The target is the addiction module toxin RelE from unclassified Candidatus Peregrinibacteria.

Target sequence: MQILFSGHFLSQINKLEKKFKSVKRDILDCLRVFNVESAVHIGKGIYKIRISSSDMNKGKSGAFRSYVYVKLAKQILVPLCIYLKSERESISIGEITYFAKKAKEEFLDYL

Starting minibinder sequence: EDIEGTLSPRRRSRDPSATGPLAIVDSDDGFIFAFSRDGRVARIRVRADPEEPFAELERRALRAARRIFAEAPERQ

Backbone model:
Amino acid sequence: MQILFSGHFLSQINKLEKKFKSVKRDILDCLRVFNVESAVHIGKGIYKIRISSSDMNKGKSGAFRSYVYVKLAKQILVPLCIYLKSERESISIGEITYFAKKAKEEFLDYL
Amino acid sequence: EDIEGTLSPRRRSRDPSATGPLAIVDSDDGFIFAFSRDGRVARIRVRADPEEPFAELERRALRAARRIFAEAPERQ
Repeated sequence: MQILFSGHFLSQINKLEKKFKSVKRDILDCLRVFNVESAVHIGKGIYKIRISSSDMNKGKSGAFRSYVYVKLAKQILVPLCIYLKSERESISIGEITYFAKKAKEEFLDYL
Repeated sequence: EDIEGTLSPRRRSRDPSATGPLAIVDSDDGFIFAFSRDGRVARIRVRADPEEPFAELERRALRAARRIFAEAPERQ
């Protein structure tokens, strides 16, 4: 499965790495074992996932929330956003839809 | 051997937004960063060190892209 990082998602990773030094590894570990059959589908090929943090021993399970777009026929996974649950309860469907639109424009040659 | 780059014309001339580099994750902890400049795309394949921050990985890729752009001046 090929994982495509948008410029927006890369910017979010770079900000998180300032506090969570292992976040790149944690994201990749989660995405590489992503199973669409067990993930929470929110519509239009977008799934909600929980990403553990290796930098938070007691709270590592589900410390981060992420939404990912999956083009299953192409074996492609596009993370749209990531945030700390402790800092944000949820993200609006409008915001998720906007990130998906931007990602599809950015990856026109792949999707 | 952990950095390889290619340069190609941009196949699509769309400018949907000011996007940063694209990263494609290979199956072996390798990344392909794509940088656009003046109608050309430099695709830089880098292999991440195990504990390397993603910002440093991106910076290494950008340095390689800048080198490639400088070595292949624009064709008129």

All structures and outcomes below are computed predictions, and none is measured in an assay.

The first mutant carries Phe54→Met in helix 1 of the binder. The starting design has no reliable pose, so Phe54 has no assignable contacts. The predicted effect on affinity is beneficial, and the mutant becomes the parent, the best design so far, on which further substitutions are made. Met54 lies against target Phe5, Leu10, Ile13 and Lys24, while its backbone hydrogen-bonds to target Glu17. A flexible thioether chain probably fits this largely hydrophobic patch better than a rigid ring.

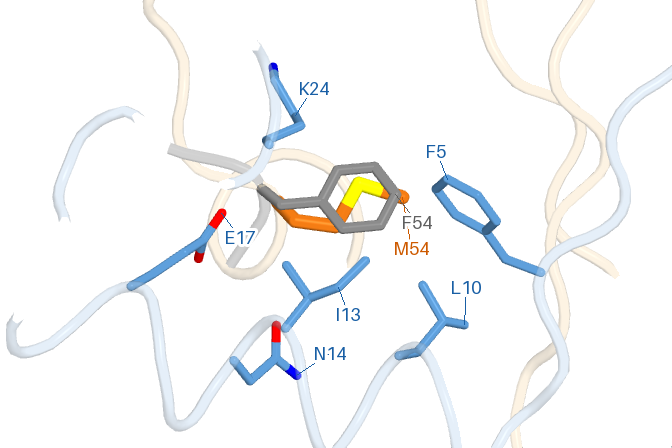
Phe54→Met, with the old side chain in gray, the new one in orange, and target residues including Phe5, Leu10, Ile13 and Lys24 in blue. The close-ups each come from a single predicted structure, whose polar contacts are dashed; a bond that most other predictions lack is treated as absent in the text.

Ala23→Trp/Val25→Met alters binder strand 2, where Ala23 and Val25 pair through the backbone with target Phe5 and Ile3, respectively. Ala23 also touches target Leu10, and Val25 target Ile3, Phe5 and Leu28. Carrying both substitutions, the binder is predicted to attach much less firmly. No dependable pose remains. The added bulk may push the paired strands apart, though neither substitution can be singled out.

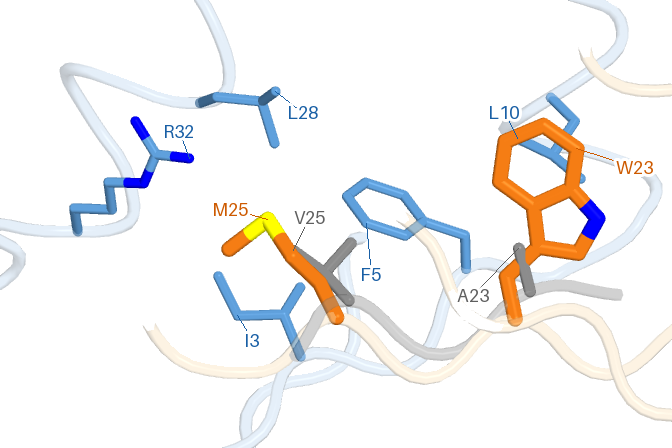
Ala23→Trp/Val25→Met near target Ile3, Phe5, Leu10 and Leu28.

In the binder's loops, Pro21 grazes target Gly7 and Leu10, and the backbone of Glu52 hydrogen-bonds to target Lys24. Against the target, Pro21→Phe/Glu52→Leu makes for a far worse predicted binder. The complex is no longer modelled with confidence, perhaps because one loop loses its rigid proline or the other its negative charge near the lysine.

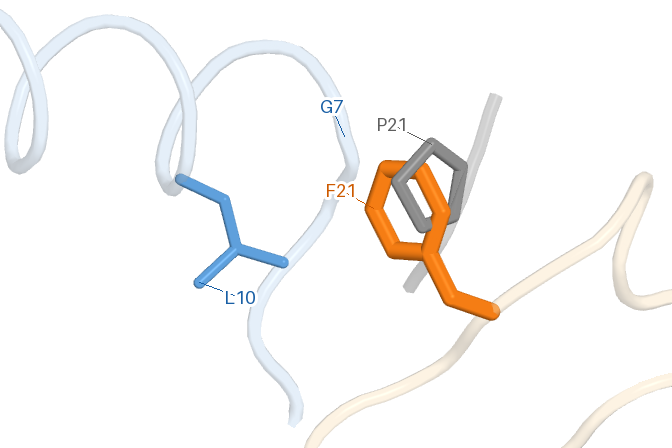
Pro21→Phe beside target Gly7 and Leu10.

Arg12→Gln/Glu52→Lys again replaces Glu52, together with a binder loop arginine that only brushes target Leu108 and Asp109. The modelled interaction is much weaker than that of the parent, and its geometry is uncertain. A positive charge near target Lys24 could be repulsive, but the loss of Arg12 may also contribute.

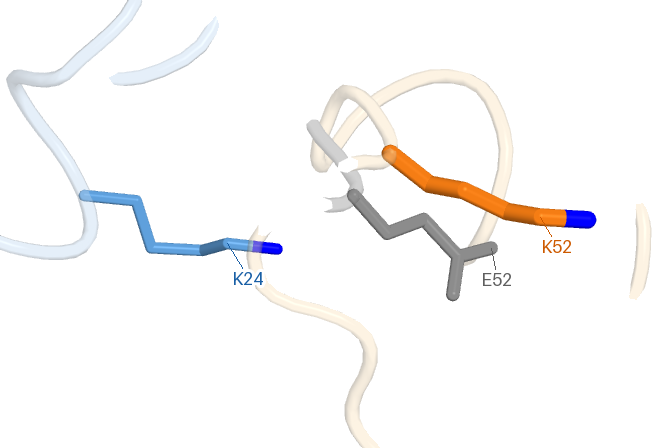
Glu52→Lys beside target Lys24.

Arg11→Val/Arg14→His removes two arginines from the same binder loop. Both lightly touch target Asp109, and Arg14 also reaches target Glu105. Should these substitutions be made, recognition of the target is expected to deteriorate sharply. The mutant finds no convincing pose. Reduced attraction to the acidic target helix is conceivable, although such marginal contacts hardly explain so large an effect.

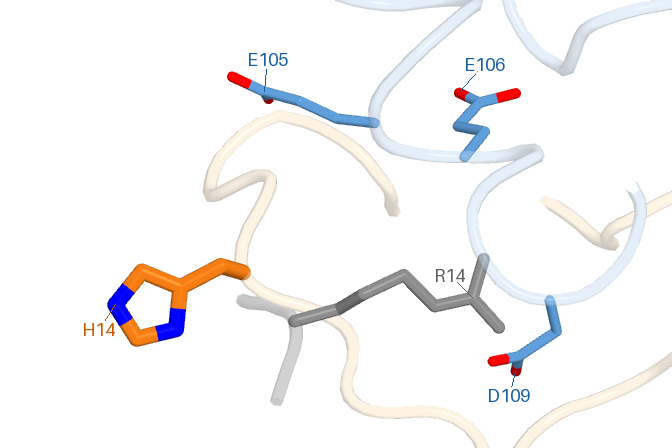
Arg14→His, overlaid on the parent's pose, near target Glu105, Glu106 and Asp109.

Phe31→Met/Ala48→Thr changes a residue of binder strand 3 that rests on target Phe5 and a loop residue with no persistent target contact. There is reason to expect that this pair makes binding stronger, and the mutant becomes the parent. Met31 keeps the contact with Phe5, and Thr48 adds a hydrogen bond to target Lys24. Binder Arg11 and Pro50 also settle against target Asp109 and Arg25, respectively. The new hydroxyl is a plausible source of the gain, but its share cannot be separated from that of Met31.

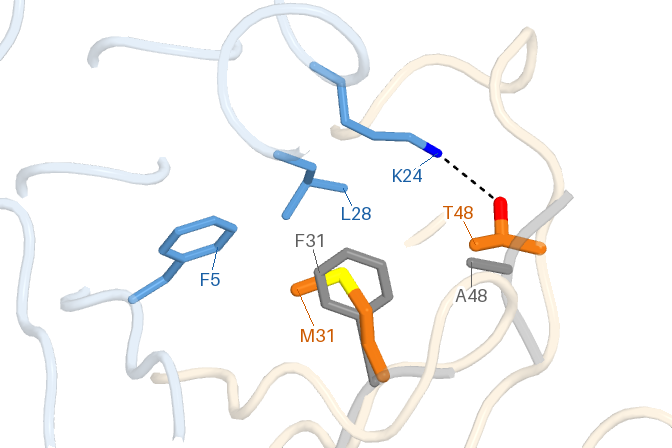
Phe31→Met/Ala48→Thr near target Phe5, Lys24 and Leu28.

Arg10→Leu/Ala55→Ser combines a binder loop position that makes no lasting target contact with a helix 1 position whose backbone hydrogen-bonds to target Asn14 and Glu17. The computed effect on affinity is strongly detrimental. The mutant cannot be placed reliably on the target. Ala55 is the likelier cause, since it lies at the interface, although this pair alone cannot establish that.

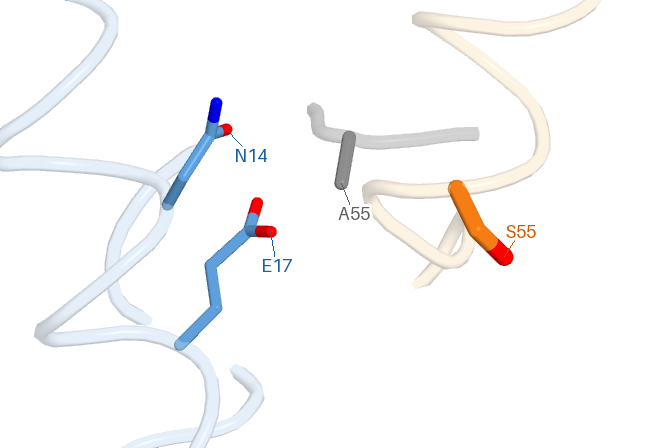
Ala55→Ser, overlaid on the parent's pose, beside target Asn14 and Glu17.

Met54→Tyr/Ala55→Tyr replaces both the binder methionine in the patch around target Phe5 and the neighbor that bonds to target Asn14 and Glu17. With two tyrosines here, the binder is expected to attach far less firmly. No trustworthy pose emerges. The rings probably crowd the close approach of helix 1, consistent with the earlier preference for methionine over phenylalanine.

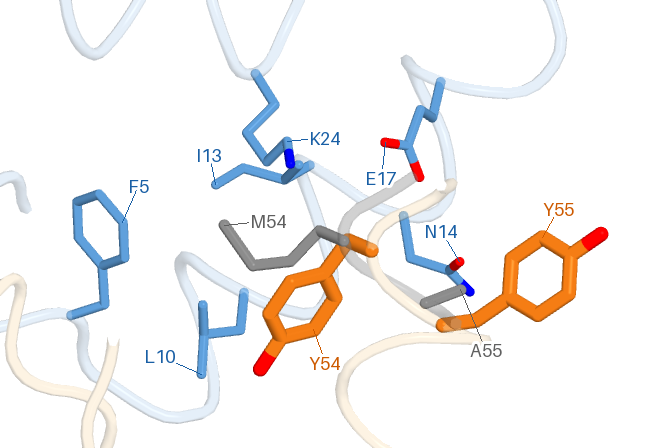
Met54→Tyr/Ala55→Tyr among target Phe5, Leu10, Ile13, Asn14, Glu17 and Lys24.

Glu52→His/Ala55→Lys changes two binder residues that engage the target through their backbones, the first at Lys24 and the second at Asn14 and Glu17. The pair makes for a much poorer binder in the prediction. These hydrogen bonds all survive, and only the contact of binder Arg11 with target Asp109 disappears, so the contacts do not account for the decline. A less favorable charge near target Lys24 or crowding at position 55 may be responsible.

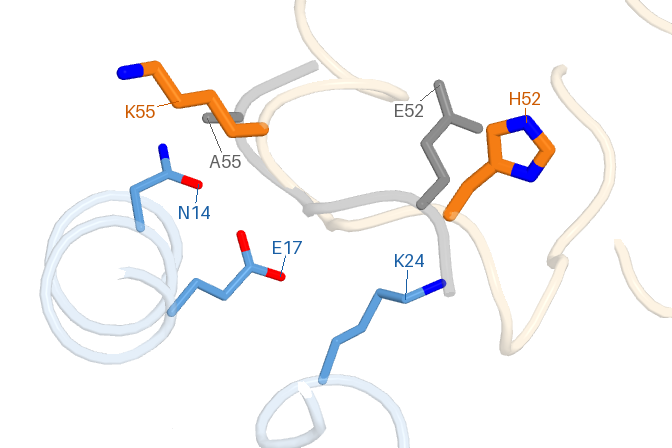
Glu52→His/Ala55→Lys near target Asn14, Glu17 and Lys24.

Val25→His returns to the binder strand residue that pairs with target Ile3 and touches Ile3, Phe5 and Leu28. The mutant forms a predicted interaction that roughly matches that of the parent, which is retained. His25 preserves the backbone pairing but packs only against Leu28. Binder Glu51 gains a contact with target Arg25, while binder Arg11 and Ile24 lose theirs with target Asp109 and Gln2. The intact strand pairing may be what allows this reshuffling.

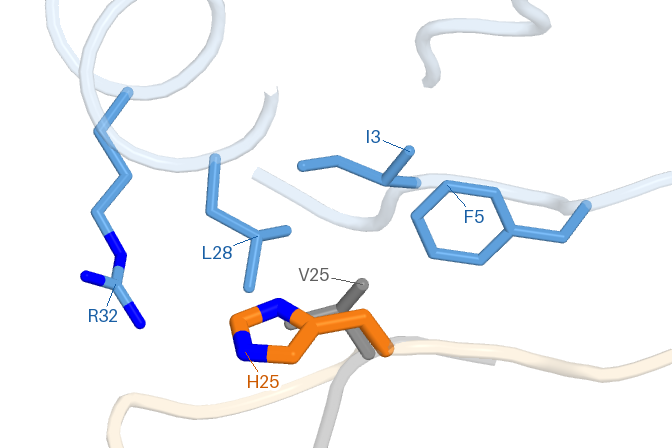
Val25→His near target Ile3, Phe5, Leu28 and Arg32.

Val25→Trp places a larger ring at the same site, where valine meets target Ile3, Phe5 and Leu28. With this substitution, recognition is predicted to deteriorate severely. Trp25 keeps the valine's contacts and also reaches target Arg32, but binder Met54 separates from target Phe5, and binder Thr48 loses its bond to target Lys24. An unfavorable approach of binder Asp15 to target Glu105 is relieved, evidently without compensating. The indole seems to gain local contact by displacing the rest of the interface.

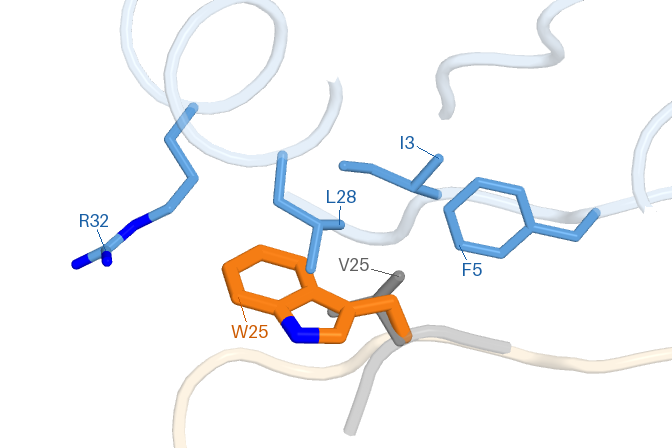
Val25→Trp near target Ile3, Phe5, Leu28 and Arg32.

Leu22→Val shortens a side chain in binder strand 2 that lies against target Phe107. The modelling gives reason to expect stronger binding, and this mutant becomes the parent. Val22 touches target Ser6 and Glu106 as well as Phe107, although binder Arg11 leaves target Asp109. Valine is β-branched and well suited to strands, and its smaller size may let the binder sit closer.

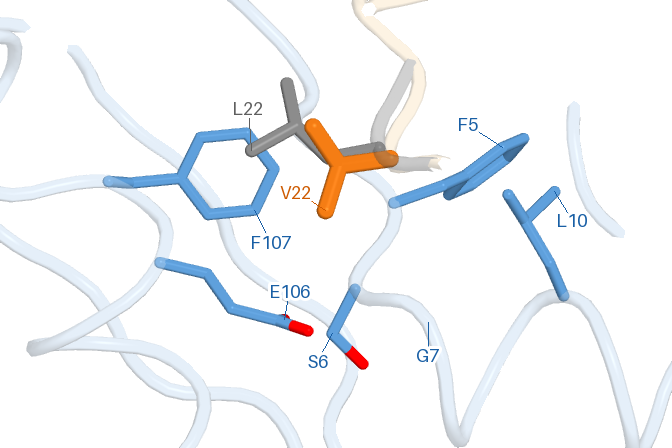
Leu22→Val near target Ser6, Glu106 and Phe107.

Ala34→Leu/Ala55→Ser enlarges a residue of binder strand 3 that has no stable target contact, and again replaces the alanine bonded to target Asn14 and Glu17. The expected effect on affinity is highly detrimental. The pose becomes indeterminate. Leu34 could disturb the binder's own packing, but suspicion falls on Ser55, which now appears in two mutants that behave alike.

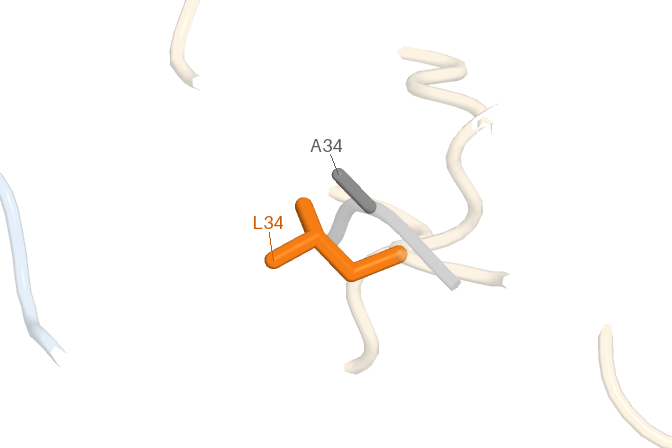
Ala34→Leu, overlaid on the parent's pose, with no target residue close enough to draw.

Arg10→Leu alone changes a binder loop residue that has no consistent contact with the target. Carrying it, the binder is predicted to attach less firmly, and the parent stands. Leu10 makes no regular contact either, and binder Pro50 loses its packing against target Arg25. The effect appears indirect, and the contacts offer no clear mechanism.

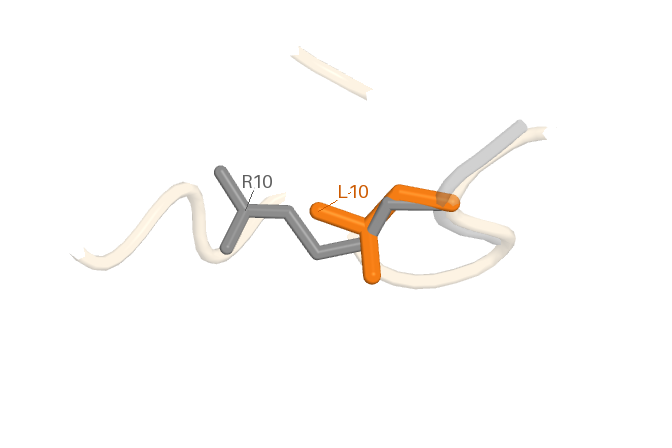
Arg10→Leu, with the parent overlaid on the mutant's pose and no target residue close enough to draw.

Asp15→Pro replaces a binder loop residue that forms a salt bridge with target Lys102. Against the target, this makes for a worse binder in the model. Pro15 has no sustained target contact, and the binder adopts a different pose. Proline both removes the charge and restricts the backbone, and either change could unseat the loop.

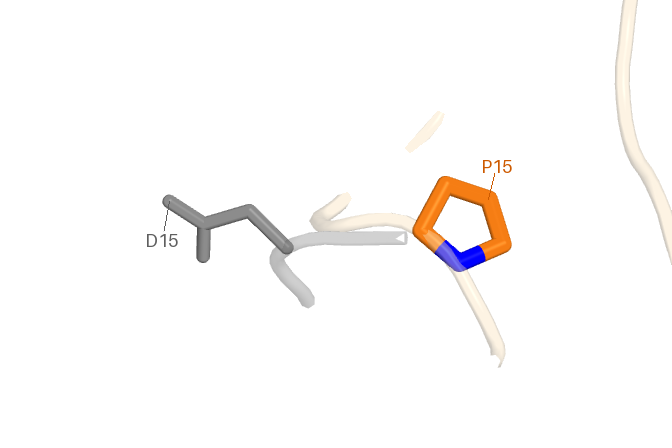
Asp15→Pro, with the parent overlaid on the mutant's pose and no target residue close enough to draw.

Ala55→Ser now appears by itself, at the binder position whose backbone bonds to target Asn14 and Glu17. The computed interaction is far weaker than that of the parent. Serine alone abolishes any reliable pose, which could suffice to explain both earlier mutants containing it. It favors helices less than alanine does, and its hydroxyl may compete for the backbone hydrogen bonds. Together with the tyrosine and lysine mutants, this suggests a need for a small, nonpolar residue.

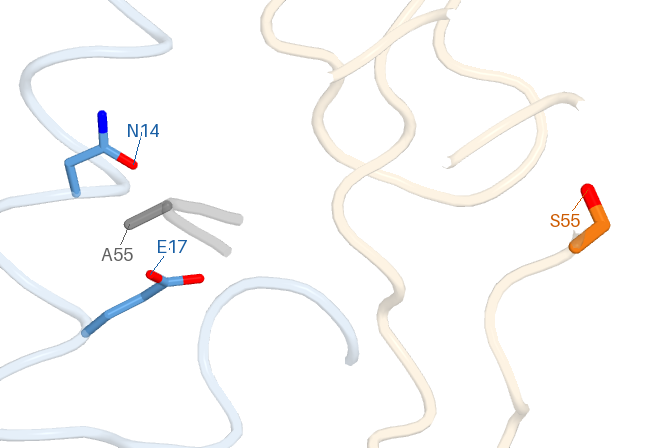
Ala55→Ser, overlaid on the parent's pose, near target Asn14 and Glu17.

Arg14→Met/Glu58→Gln changes a binder loop arginine that by now has no steady partner and a helix 1 glutamate that hydrogen-bonds to target Asn14. Should both be made, recognition is predicted to improve, and the mutant becomes the parent. Met14 lies against target Phe107 and Tyr110, and Gln58 keeps the bond to Asn14. Binder Ser13 also meets Tyr110, while binder Asp15 exchanges its salt bridge with target Lys102 for a backbone hydrogen bond with target Glu106. Methionine plausibly anchors the loop on the aromatic rings, though removing the charge at position 58 may also help.

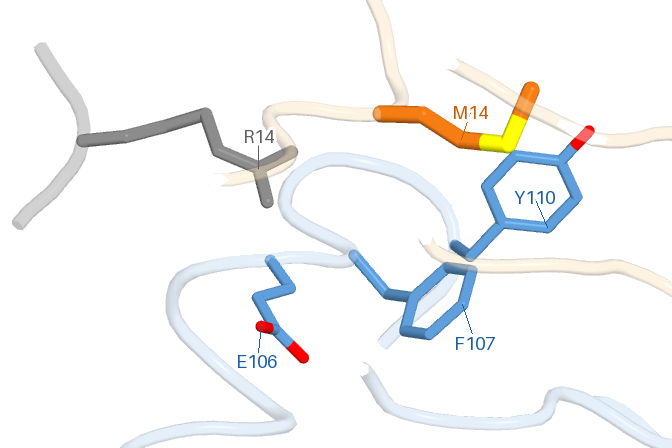
Arg14→Met near target Glu106, Phe107 and Tyr110, with the parent overlaid on the mutant's pose.

Leu57→Ile alters a residue of binder helix 1 that just reaches target Lys24. Binding is expected to be neither appreciably stronger nor weaker, and the parent is kept. Ile57 packs more fully against Lys24, and binder Ile24 gains a contact with target Phe107. Binder Pro50 leaves target Arg25 and bonds through its backbone to target Lys24, which loses its bond to binder Thr48. These gains and losses appear to cancel.

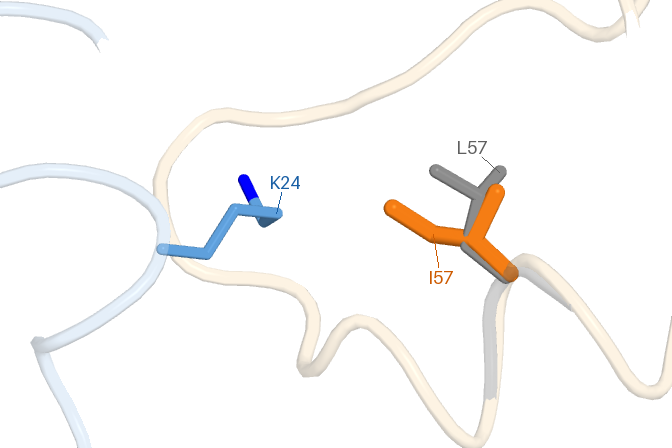
Leu57→Ile beside target Lys24.

Asp15→Pro/Ala55→Ser involves two binder residues that now both bond through the backbone, Asp15 to target Glu106 and Ala55 to target Asn14 and Glu17. The predicted effect on affinity is severely detrimental. No credible pose is found. Each substitution is unfavorable alone in the preceding parent, and proline also lacks the amide hydrogen that a backbone bond may require.

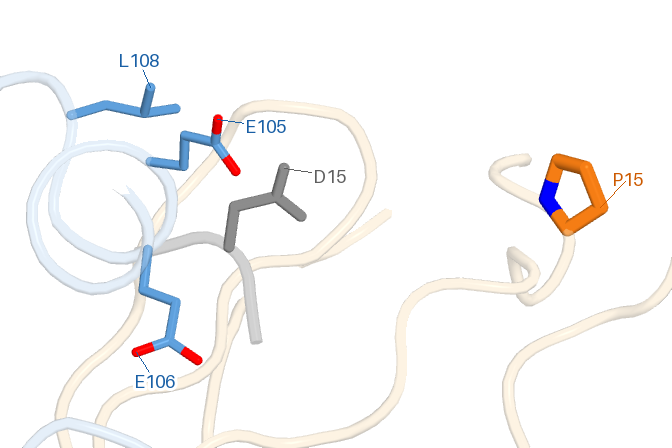
Asp15→Pro, overlaid on the parent's pose, near target Glu105, Glu106 and Leu108.

The best design overall carries Arg14→Met/Leu22→Val/Phe31→Met/Ala48→Thr/Phe54→Met/Glu58→Gln. It is predicted to bind far better than the starting design, with a confidently modelled interface.

Final sequence: EDIEGTLSPRRRSMDPSATGPVAIVDSDDGMIFAFSRDGRVARIRVRTDPEEPMAELQRRALRAARRIFAEAPERQ

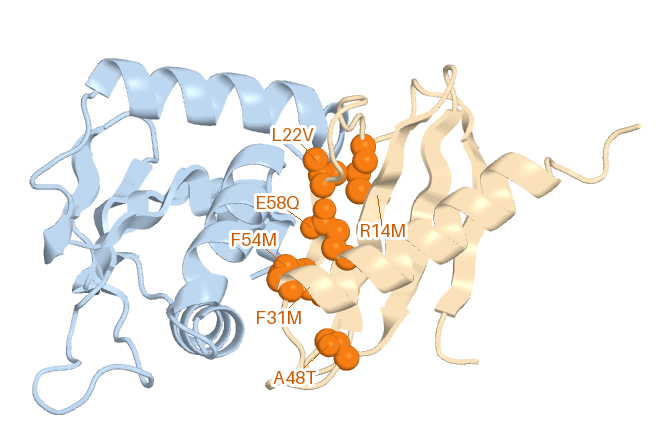
The whole final complex, with the target in pale blue, the binder in pale orange, and side chains that differ from the start as orange spheres.

The predictions favor a binder whose strand 2 pairs with target Ile3 and Phe5 and carries compact side chains: Val22, Ala23 and Val25, with histidine tolerated at position 25. Beside this pairing, binder Met54 fills the patch formed by target Phe5, Leu10, Ile13 and Lys24, and binder Met31 also rests on Phe5. Alanine is favored at binder position 55, where the backbone bonds to target Asn14 and Glu17, with Gln58 supplying a further bond to Asn14.

At the margins, the favored design offers hydrogen-bond acceptors to target Lys24 through Thr48 and the backbones of Asp49 and Glu52, and a salt bridge to target Arg32 through Asp28. It covers target Phe107 and Tyr110 with the nonpolar Met14, supported by Val22 and Ile24.

The predictions disfavor large aromatic side chains at binder positions 25 and 54, serine at 55, proline at 15 and leucine at 10. Bulky residues at 23 or 55 and replacements of Glu52 also merit caution, although they appear only in combination with other substitutions.